# Substitutions in an antibody Fv directed at a phage tail assembly chaperone-like protein

A tryptophan, set in a helix with a glycine beside it and an arginine one turn away, is the most distinctive residue of the site examined here. It belongs to the target, a phage tail assembly chaperone-like domain-containing protein from Gammaproteobacteria.

Target sequence: MTVYQTEEMIVQSKWGDVRYARAILLKQADEMVNIANDKGEDSALFRQYRQSLRDIPQTYDNPDDIIWPAKPTL

Starting antibody Fv: VH: EVQLVESGGGLVQPGGSLRLSCAASGFNISYYWMSWVRQAPGKGLEWVASIRTYKGRTDYADSVKGRFTISADTSKNTAYLQMNSLRAEDTAVYYCARNDNKLWAFDLWGQGTLVTVSS VL: DIQMTQSPSSLSASVGDRVTITCRASQDVYDELAWYQQKPGKAPKLLIYSADSLASGVPSRFSGSGSGTDFTLTISSLQPEDFATYYCQQNYSTPYTFGQGTKVEIK

A model of the two together, with the target as the first chain:
């Protein structure tokens, strides 16, 4: 019982780290989309990147399995 | 059995101080975001402050920044809210809540503790 | 700050009715929205997270929908125990703001 509770709490801490990193990347992705739109350029790759980041909590049960999307080049 | 129990509420004069406690059982607070959410009588819910002791982060609502301090003692599995320079508008039931980091929502709440700021 | 506006502020409905409550965010919060139920004298209880995902132990008559700025909580067949106030909350960015609440009264 205690071992399983400790493991679940460690997974919770990892999800906390994931959410923190994701928030930083989402803010950067929003900036990339806004820059592309302001220049009249295609923002599709940046919007896809943003959506992939948004979907991480729904896509993965185990945070150790997360494959972070590659940041697209401006 | 997981639960949160708030304590330390009471009647205090404007400008006074109180320290609220949130004792957790059945889980380790060091792996979660712990938060305070308040509700003035007959009003809605207002987020106040949050803490994540693992990697040390705090956030505050603007209405309490500089006056309130959220902290935690992981050896006692307890979160705290130090409330200074209290005002009448701080009168509320104060709830302690746990944020599930995968769900990203408050999945566990205490029963609340009443703080009344009145002359 | 992101403002959350609920509609209606209150409603009365009969057992078995379909009840719909809306929540509007002042800016895009994507799917970072939760719904809570609060009964008189009690703490809030999580119903829905991520806009449309049902929390553990919550009856299937509750459902959430929407994304971006417009969100809906639906109770498909209102039960007597559903008398409560319902709150939406955005958790996209601090300060994590709640809607003003919707009081549901059972006739």
């Amino acid at each position: 019982m205690t071992v399983y509770q400790t493991e679940e709490m460690i997974v919770q801490s990892k999800w906390g780290d994931v959410r923190y990193a994701r928030a930083i990347l989402l803010k950067q992705a929003d900036e990339m989309v806004n820059i592309a739109n302001d220049k009249g350029e295609d923002s599709a790759l940046f919007r896809q990147y943003r959506q992939s980041l948004r979907d991480i909590p729904q896509t993965y049960d185990n945070p150790d399995d997360i494959i972070w999307p590659a940041k697209p080049t401006l | 059995e997981v639960q949160l129990v708030e304590s330390g509420g009471g009647l205090v004069q404007p400008g006074g101080s109180l320290r609220l406690s949130c004792a957790a059982s059945g889980f380790n607070i060091s792996y979660y975001w712990m938060s305070w959410v308040r509700q003035a009588p007959g009003k809605g819910l207002e987020w106040v402050a949050s803490i994540r002791t693992y990697k040390g982060r705090t956030d505050y609502a603007d209405s309490v920044k500089g006056r309130f301090t959220i902290s935690a003692d992981t050896s006692k599995n307890t979160a705290y809210l130090q409330m200074n320079s209290l005002r009448a508008e701080d009168t509320a039931v104060y709830y302690c809540a746990r944020n599930d980091n995968k769900l990203w929502a408050f999945d566990l709440w205490g029963q609340g503790t009443l703080v009344t700021v009145s002359s | 700050d992101i403002q959350m506006t609920q509609s209606p502020s209150s409603l009365s409905a009969s057992v078995g009715d379909r009840v719909t409550i809306t929540c509007r965010a002042s800016q895009d919060v994507y799917d970072e929205l939760a719904w809570y139920q609060q009964k008189p004298g009690k703490a809030p209880k999580l119903l829905i997270y991520s806009a449309d995902s049902l929390a553990s132990g919550v009856p299937s008559r509750f459902s959430g929908s929407g994304s971006g700025t417009d969100f809906t909580l639906t109770i498909s067949s209102l039960q007597p125990e559903d008398f409560a106030t319902y709150y939406c909350q955005q958790n996209y960015s601090t300060p994590y703001t709640f809607g003003q609440g919707t009081k549901v009264e059972i006739k």

All structures and binding effects described here are predicted by computation rather than measured in the laboratory. Binder residues are marked HC (heavy chain) or LC (light chain), and unmarked residues are the target's. Numbering is sequential along each chain and follows no antibody scheme.

In the starting design, the first running best, the third HC loop lies across Gln12, Trp15, Gly16 and Arg19, while LC Glu32 pairs with Arg19 and Arg22.

## Design 1: HC Arg52 to Tyr, HC Asp100 to Leu, HC Lys102 to His

Introduced into the binder, these substitutions give a predicted affinity that is severely compromised. Beforehand, HC Arg52 grazes Asp17, HC Asp100 hydrogen-bonds to Gln12, and HC Lys102 lies against Trp15. Leucine's side chain cannot bond to Gln12, but the variant has no reliable pose and the cause remains open.

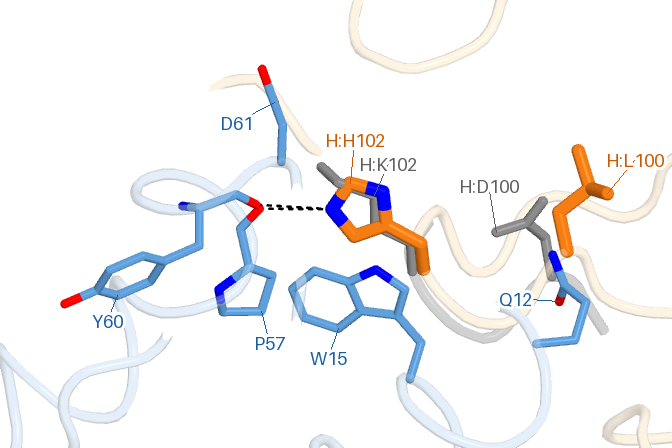
HC Lys102 to His and HC Asp100 to Leu, old side chains gray and new ones orange, with target Gln12, Trp15 and Pro57 in blue. Dashes in these pictures mark polar contacts in a single prediction; only those that persist from model to model count as bonds in the text.

## Design 2: HC Lys55 to Ile

With HC Lys55 changed to Ile, the modelled complex stays about as stable as before. The lysine has no steady partner, and isoleucine only brushes Asp17. Elsewhere, gains such as a salt bridge from LC Asp28 to Arg54 may offset losses at Met9 and Pro57. The substitution is not kept.

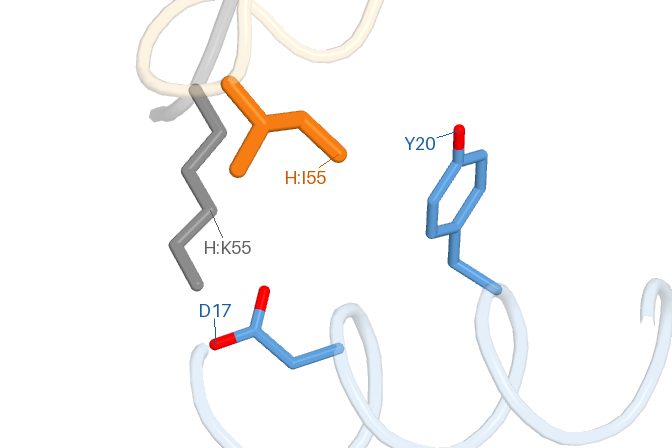
HC Lys55 to Ile, with target Asp17 and Tyr20.

## Design 3: HC Gly26 to Asp, HC Tyr31 to Arg, HC Asn101 to Phe

This variant's engagement with the target is predicted to fade sharply. In the running best, HC Gly26 skims Gln5, HC Tyr31 rests on Met9, and HC Asn101 fits against Trp15 and Gly16 while bonding to the Gln12 backbone. A phenyl ring may be too bulky for that niche, although the variant cannot be placed reliably enough to tell.

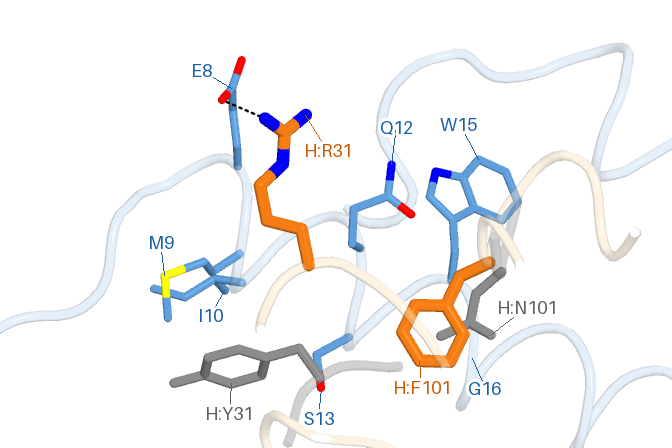
HC Asn101 to Phe and HC Tyr31 to Arg, with target Met9, Gln12, Trp15 and Gly16.

## Design 4: HC Asp100 to Thr, HC Asn101 to Val, HC Lys102 to Arg

In the presence of these substitutions, computed binding appears greatly diminished. The original side chains hydrogen-bond to Gln12 and to the backbones of Gln12 and Pro57. No dependable pose emerges, perhaps because adjacent β-branched residues distort the loop that presents those bonds.

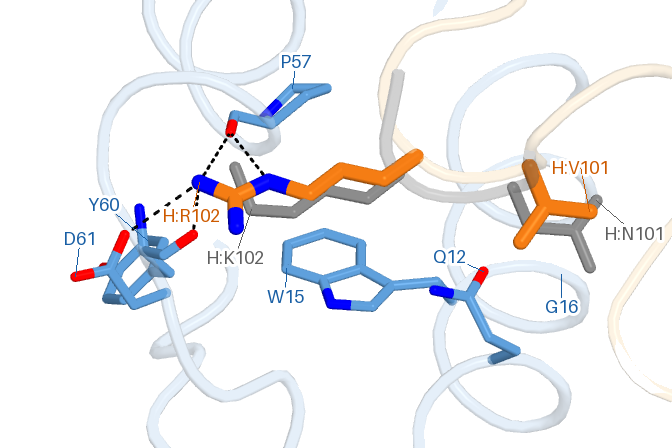
HC Lys102 to Arg and HC Asn101 to Val, with target Gln12, Trp15 and Pro57.

## Design 5: HC Asn101 to Asp

The complex formed by the target and the binder bearing HC Asn101 to Asp is predicted to be looser than with the running best. Its geometry is uncertain, but the chemistry suggests a reason. Aspartate keeps the shape of asparagine, yet it cannot donate a hydrogen bond to the Gln12 backbone and would bring a charge against Trp15.

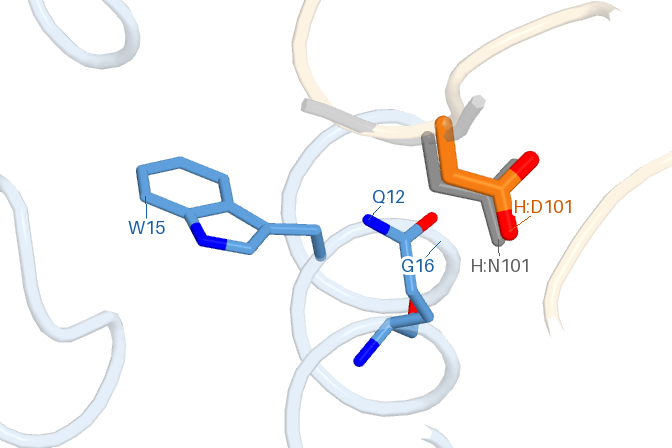
HC Asn101 to Asp, with target Gln12, Trp15 and Gly16.

## Design 6: HC Tyr32 to Gln, HC Asp100 to Glu, LC Tyr30 to Trp

After these substitutions, the binder is expected to bind far more loosely. HC Tyr32 and HC Asp100 both meet Gln12 in the running best, while LC Tyr30 bonds to Asp30 and leans on Arg54. The variant yields no trustworthy contacts, so the loss cannot be apportioned.

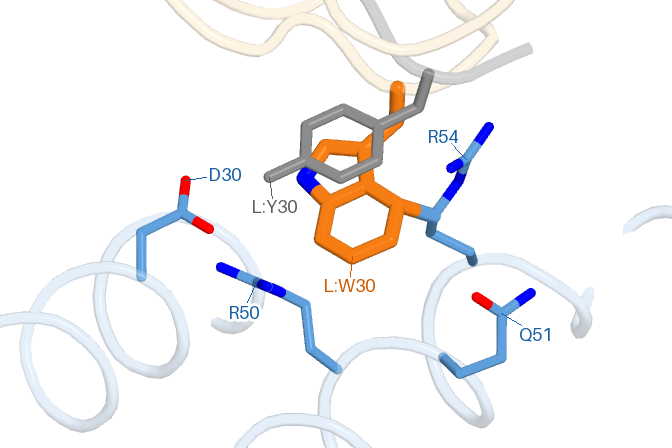
LC Tyr30 to Trp, with target Asp30, Gln51 and Arg54.

## Design 7: HC Asp100 to Glu

Introduced alone, HC Asp100 to Glu gives a predicted affinity that is greatly improved. Glutamate keeps the hydrogen bond to Gln12 with a side chain one methylene longer, and the pose shifts. HC Tyr31 gains a backbone-to-backbone bond with Ser13, and HC Trp33 settles on Gly16 and bonds to its backbone. HC Asn28 loses its packing against Met9, and HC Lys102 its bond to Pro57.

The extra reach plausibly lets the first HC loop seat against the helix. This design becomes the running best.

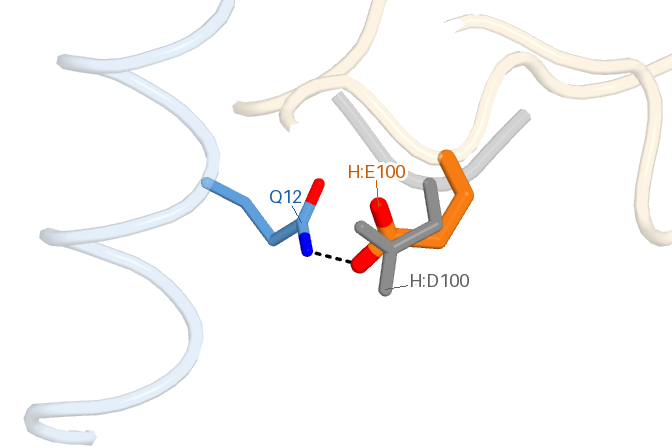
HC Asp100 to Glu, with target Gln12.

## Design 8: HC Asn101 to Ala, HC Lys102 to His, LC Tyr30 to Trp

Owing to these substitutions, the modelled complex weakens markedly. They remove the amide that bonds to the Gln12 backbone, the amine that now pairs with Asp61, and the hydroxyl that now reaches Gln51 and Asp55. Without a credible pose, this design alone cannot show which matters.

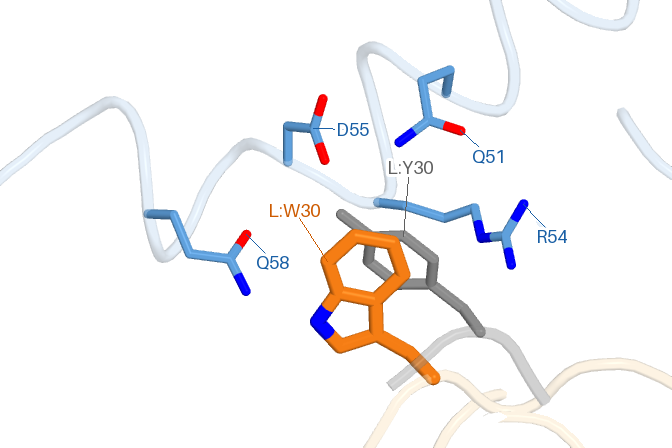
LC Tyr30 to Trp, with target Gln51, Arg54 and Asp55.

## Design 9: HC Asn101 to Ala, HC Leu103 to Tyr, LC Tyr30 to Trp

This variant's predicted engagement fades steeply. HC Ala101 still touches Gln12 and Trp15 but loses the side-chain bond to the Gln12 backbone and the contact with Gly16. HC Tyr103, like the leucine, hardly meets the target, and LC Trp30 packs without the tyrosine's hydrogen bonds. HC Arg52 also lets go of the Ser13 backbone and HC Arg57 of Asp17, suggesting a wider loosening along the helix.

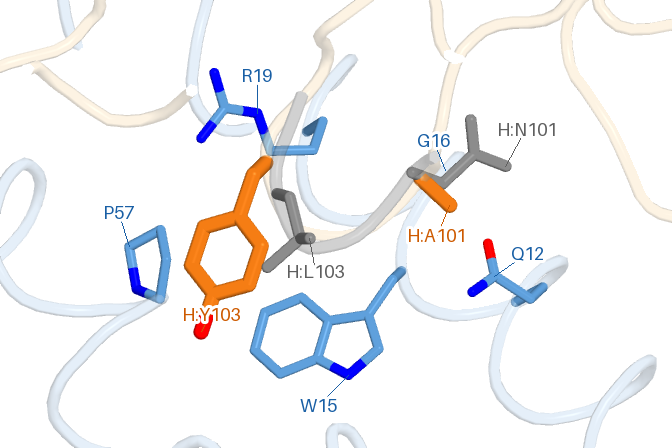
HC Asn101 to Ala and HC Leu103 to Tyr, with target Gln12, Trp15, Gly16 and Arg19.

## Design 10: HC Arg57 to Phe

In the presence of HC Arg57 to Phe, computed binding appears diminished. Both side chains lie against Tyr20, but only arginine forms a salt bridge with Asp17. The missing charge probably explains the decline, which is accompanied by lost contacts elsewhere, including the bond between HC Tyr31 and Ser13.

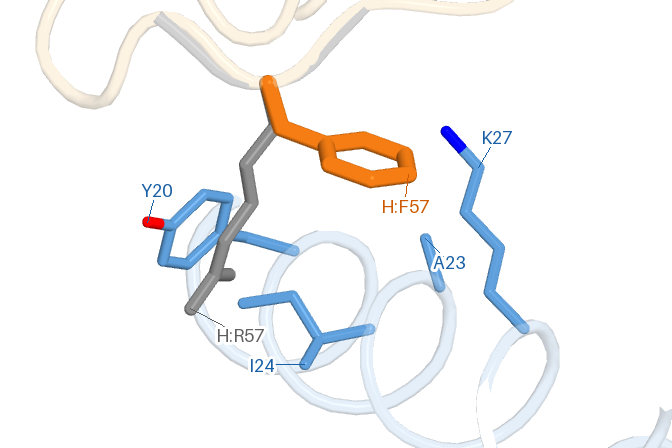
HC Arg57 to Phe, the old binder laid onto the new pose, with target Tyr20, Ala23 and Ile24.

## Design 11: LC Tyr30 to Trp

The complex bearing LC Tyr30 to Trp is predicted to be little different from the running best. Tryptophan gives up the hydrogen bonds to Gln51 and Asp55 but rests against Gln51 as well as Arg54. Either the broader ring compensates or those bonds contribute little. The running best is unchanged.

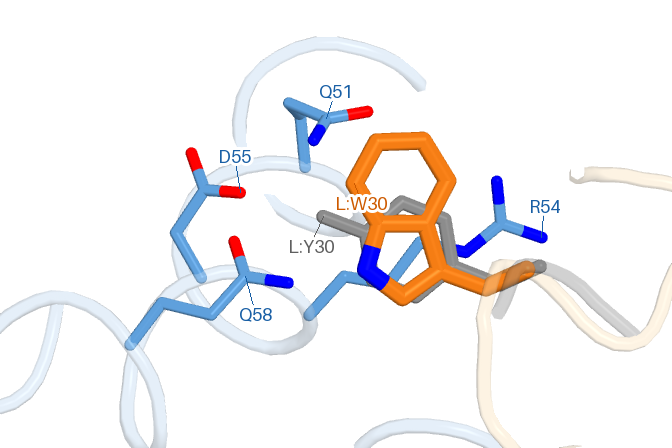
LC Tyr30 to Trp, with target Gln51, Arg54, Asp55 and Gln58.

## Design 12: HC Tyr32 to Ile, HC Lys102 to Arg, LC Tyr92 to Val

After these substitutions, the binder is expected to hold far more loosely. In the running best, HC Tyr32 lies on Gln12, HC Lys102 spans Trp15 and Asp61, and LC Tyr92 covers Leu26 while bonding to Asp30 and Arg54. Smaller aliphatic residues probably cannot replace the tyrosines, though no reliable pose confirms this.

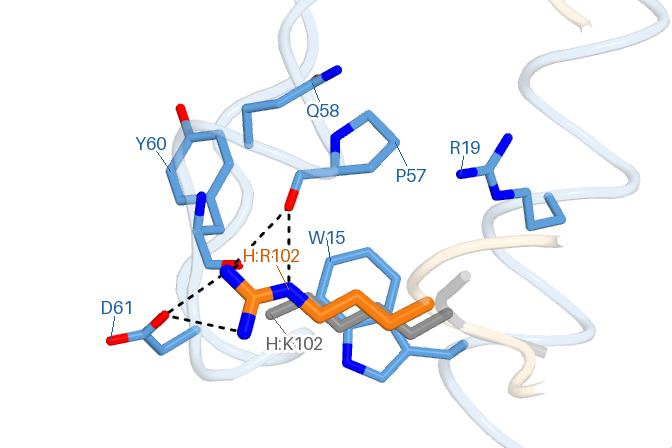
HC Lys102 to Arg, with target Trp15, Tyr60 and Asp61.

## Design 13: HC Lys102 to His, HC Leu103 to Tyr, LC Tyr30 to Trp

Introduced together, these substitutions give a predicted affinity that is improved. HC His102 forfeits the salt bridge with Asp61 but keeps the contacts with Trp15, Arg19 and Tyr60, and it adds packing and a hydrogen bond at Pro57. HC Tyr103 only grazes Arg19 and Pro57, and LC Trp30 again lies on Gln51 and Arg54. All three are carried into the new running best.

A compact polar ring plausibly suits the space between Trp15 and Pro57, although no design isolates it. Designs 8 and 9 each combine two of these substitutions with HC Ala101, which implicates the alanine in their losses.

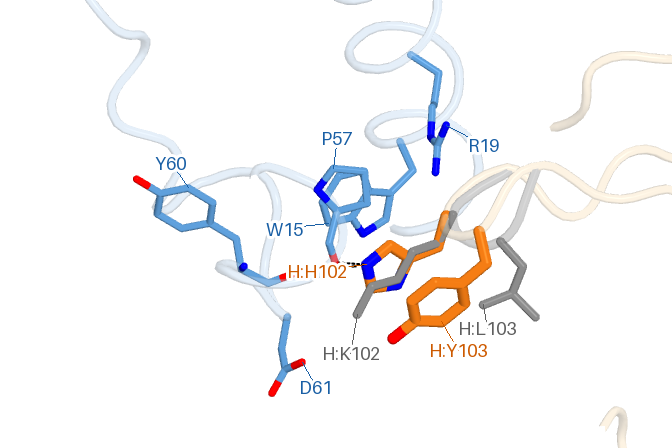
HC Lys102 to His and HC Leu103 to Tyr, with target Trp15, Arg19, Pro57 and Tyr60.

## Design 14: HC Asn28 to Tyr

With HC Asn28 changed to Tyr, the modelled complex holds much as before. Asparagine scarcely reaches Met9, whereas tyrosine lies on Val3 and bonds to its backbone, and HC Tyr31 picks up Gln5. These peripheral contacts near the target's amino terminus seem to add little, and the substitution is not retained.

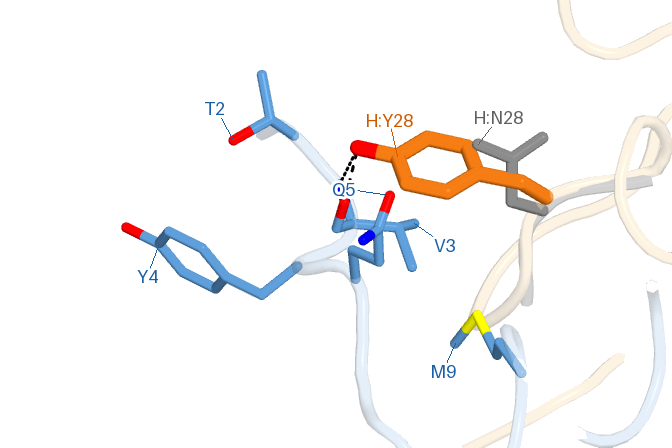
HC Asn28 to Tyr, with target Val3, Gln5 and Met9.

## Design 15: HC Trp33 to Glu, HC Asn101 to Ser, LC Trp30 to Tyr

This variant's engagement is predicted to fall away sharply. HC Glu33 finds no lasting partner where tryptophan covers Gly16 and Tyr20. HC Ser101 preserves hydrogen bonding to Gln12 but also leaves Gly16, and LC Tyr30 retains only Arg54. Uncovering the glycine is a plausible cause.

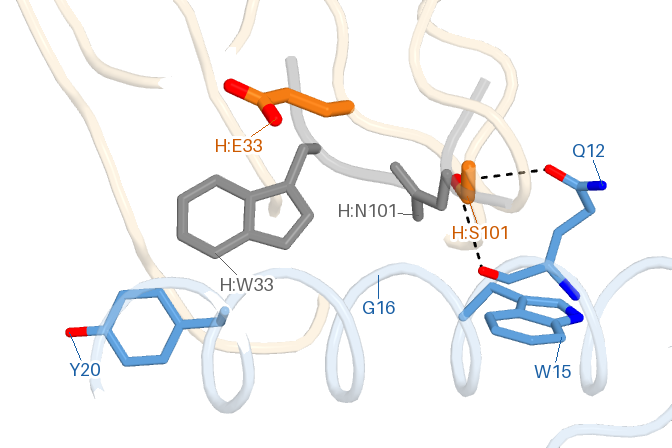
HC Asn101 to Ser and HC Trp33 to Glu, with target Gln12, Trp15, Gly16 and Tyr20.

## Design 16: HC Trp33 to Glu

In the presence of HC Trp33 to Glu alone, computed binding appears greatly diminished, and the binder has no well-defined placement. Lacking a side chain, Gly16 exposes the helix backbone, which the indole both covers and hydrogen-bonds. Glutamate offers neither a flat face nor a donor and may be repelled by Asp17. This substitution could by itself account for design 15.

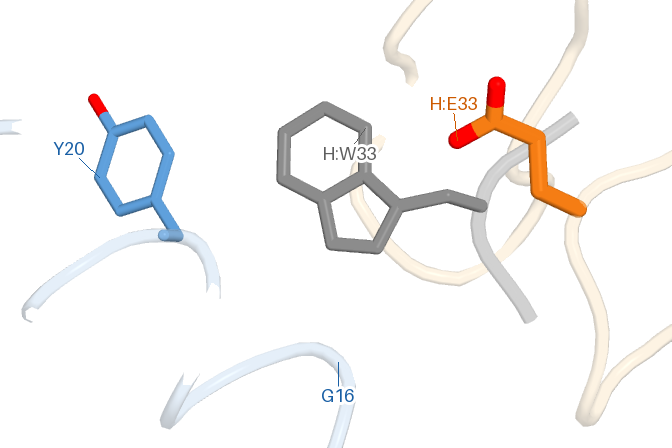
HC Trp33 to Glu, with target Gly16 and Tyr20.

## Design 17: HC Arg52 to Gln, HC Trp104 to Pro, LC Glu32 to Arg

The complex bearing these substitutions is predicted to be far looser than with the running best. Beforehand, HC Arg52 engages Ser13 and Asp17, HC Trp104 lies against Arg19, and LC Glu32 pairs with Arg19 and Arg22. Charge reversal beside those arginines is probably repulsive, but the pose is unresolved and any of the changes could contribute.

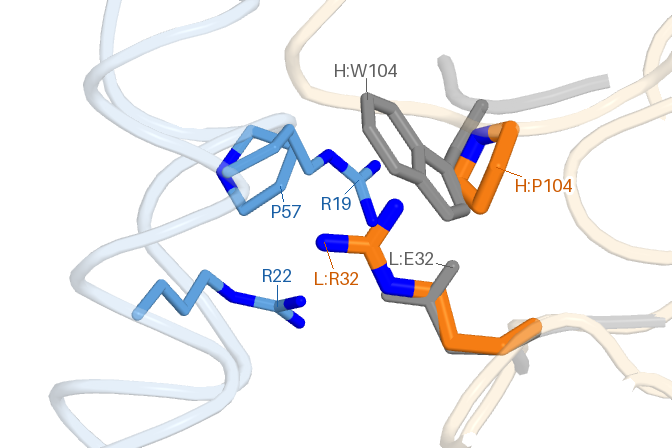
LC Glu32 to Arg and HC Trp104 to Pro, laid onto the earlier design's pose, with target Arg19, Arg22 and Pro57.

## Design 18: HC Asn101 to Glu, LC Trp30 to Ile, LC Tyr92 to Asp

After these substitutions, the binder is expected to bind much more loosely. HC Glu101 keeps its packing but loses the side-chain bond to the Gln12 backbone. LC Ile30 trades Gln51 for Leu26, and LC Asp92 holds none of the tyrosine's contacts. The pose shifts, breaking the bonds from HC Tyr31 and HC Trp33 to the helix and bringing LC Asp28 near the like-charged Asp30. Both chains probably share in the loss.

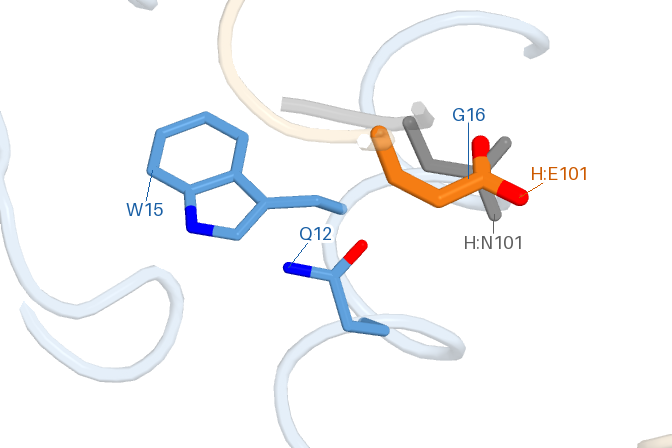
HC Asn101 to Glu, with target Gln12, Trp15 and Gly16.

## The combination of HC Glu100, HC His102, HC Tyr103 and LC Trp30

Design 13 is the best overall. It is predicted to bind far better than the starting design, with moderate confidence in its modelled interface.

Final sequence: VH: EVQLVESGGGLVQPGGSLRLSCAASGFNISYYWMSWVRQAPGKGLEWVASIRTYKGRTDYADSVKGRFTISADTSKNTAYLQMNSLRAEDTAVYYCARNENHYWAFDLWGQGTLVTVSS VL: DIQMTQSPSSLSASVGDRVTITCRASQDVWDELAWYQQKPGKAPKLLIYSADSLASGVPSRFSGSGSGTDFTLTISSLQPEDFATYYCQQNYSTPYTFGQGTKVEIK

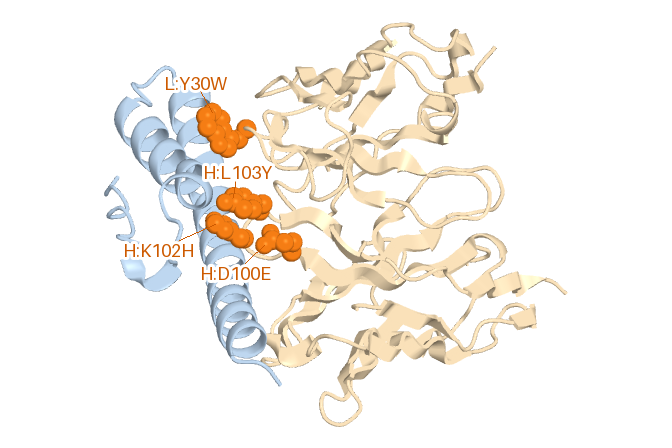
The whole final complex, target pale blue and binder pale orange, with side chains that differ from the start as orange spheres.

The predictions favor a close fit to the target helix from Gln12 to Tyr20. Single substitutions support glutamate at HC 100 to reach Gln12, a neutral asparagine donor at HC 101 beside Trp15, tryptophan at HC 33 over Gly16, and arginine at HC 57 opposite Asp17. Combined substitutions and contacts suggest, less firmly, histidine at HC 102, arginine at HC 52, tyrosines at HC 31, HC 32 and LC 92, and HC Trp104 with LC Glu32 around Arg19.

HC 28, HC 55 and LC 30 tolerate the single replacements tried. The changes to avoid, according to the predictions, are acids at HC 33 or HC 101, loss of the aromatic cover on Gly16, and removal or reversal of the charges that complement Asp17, Arg19 and Arg22.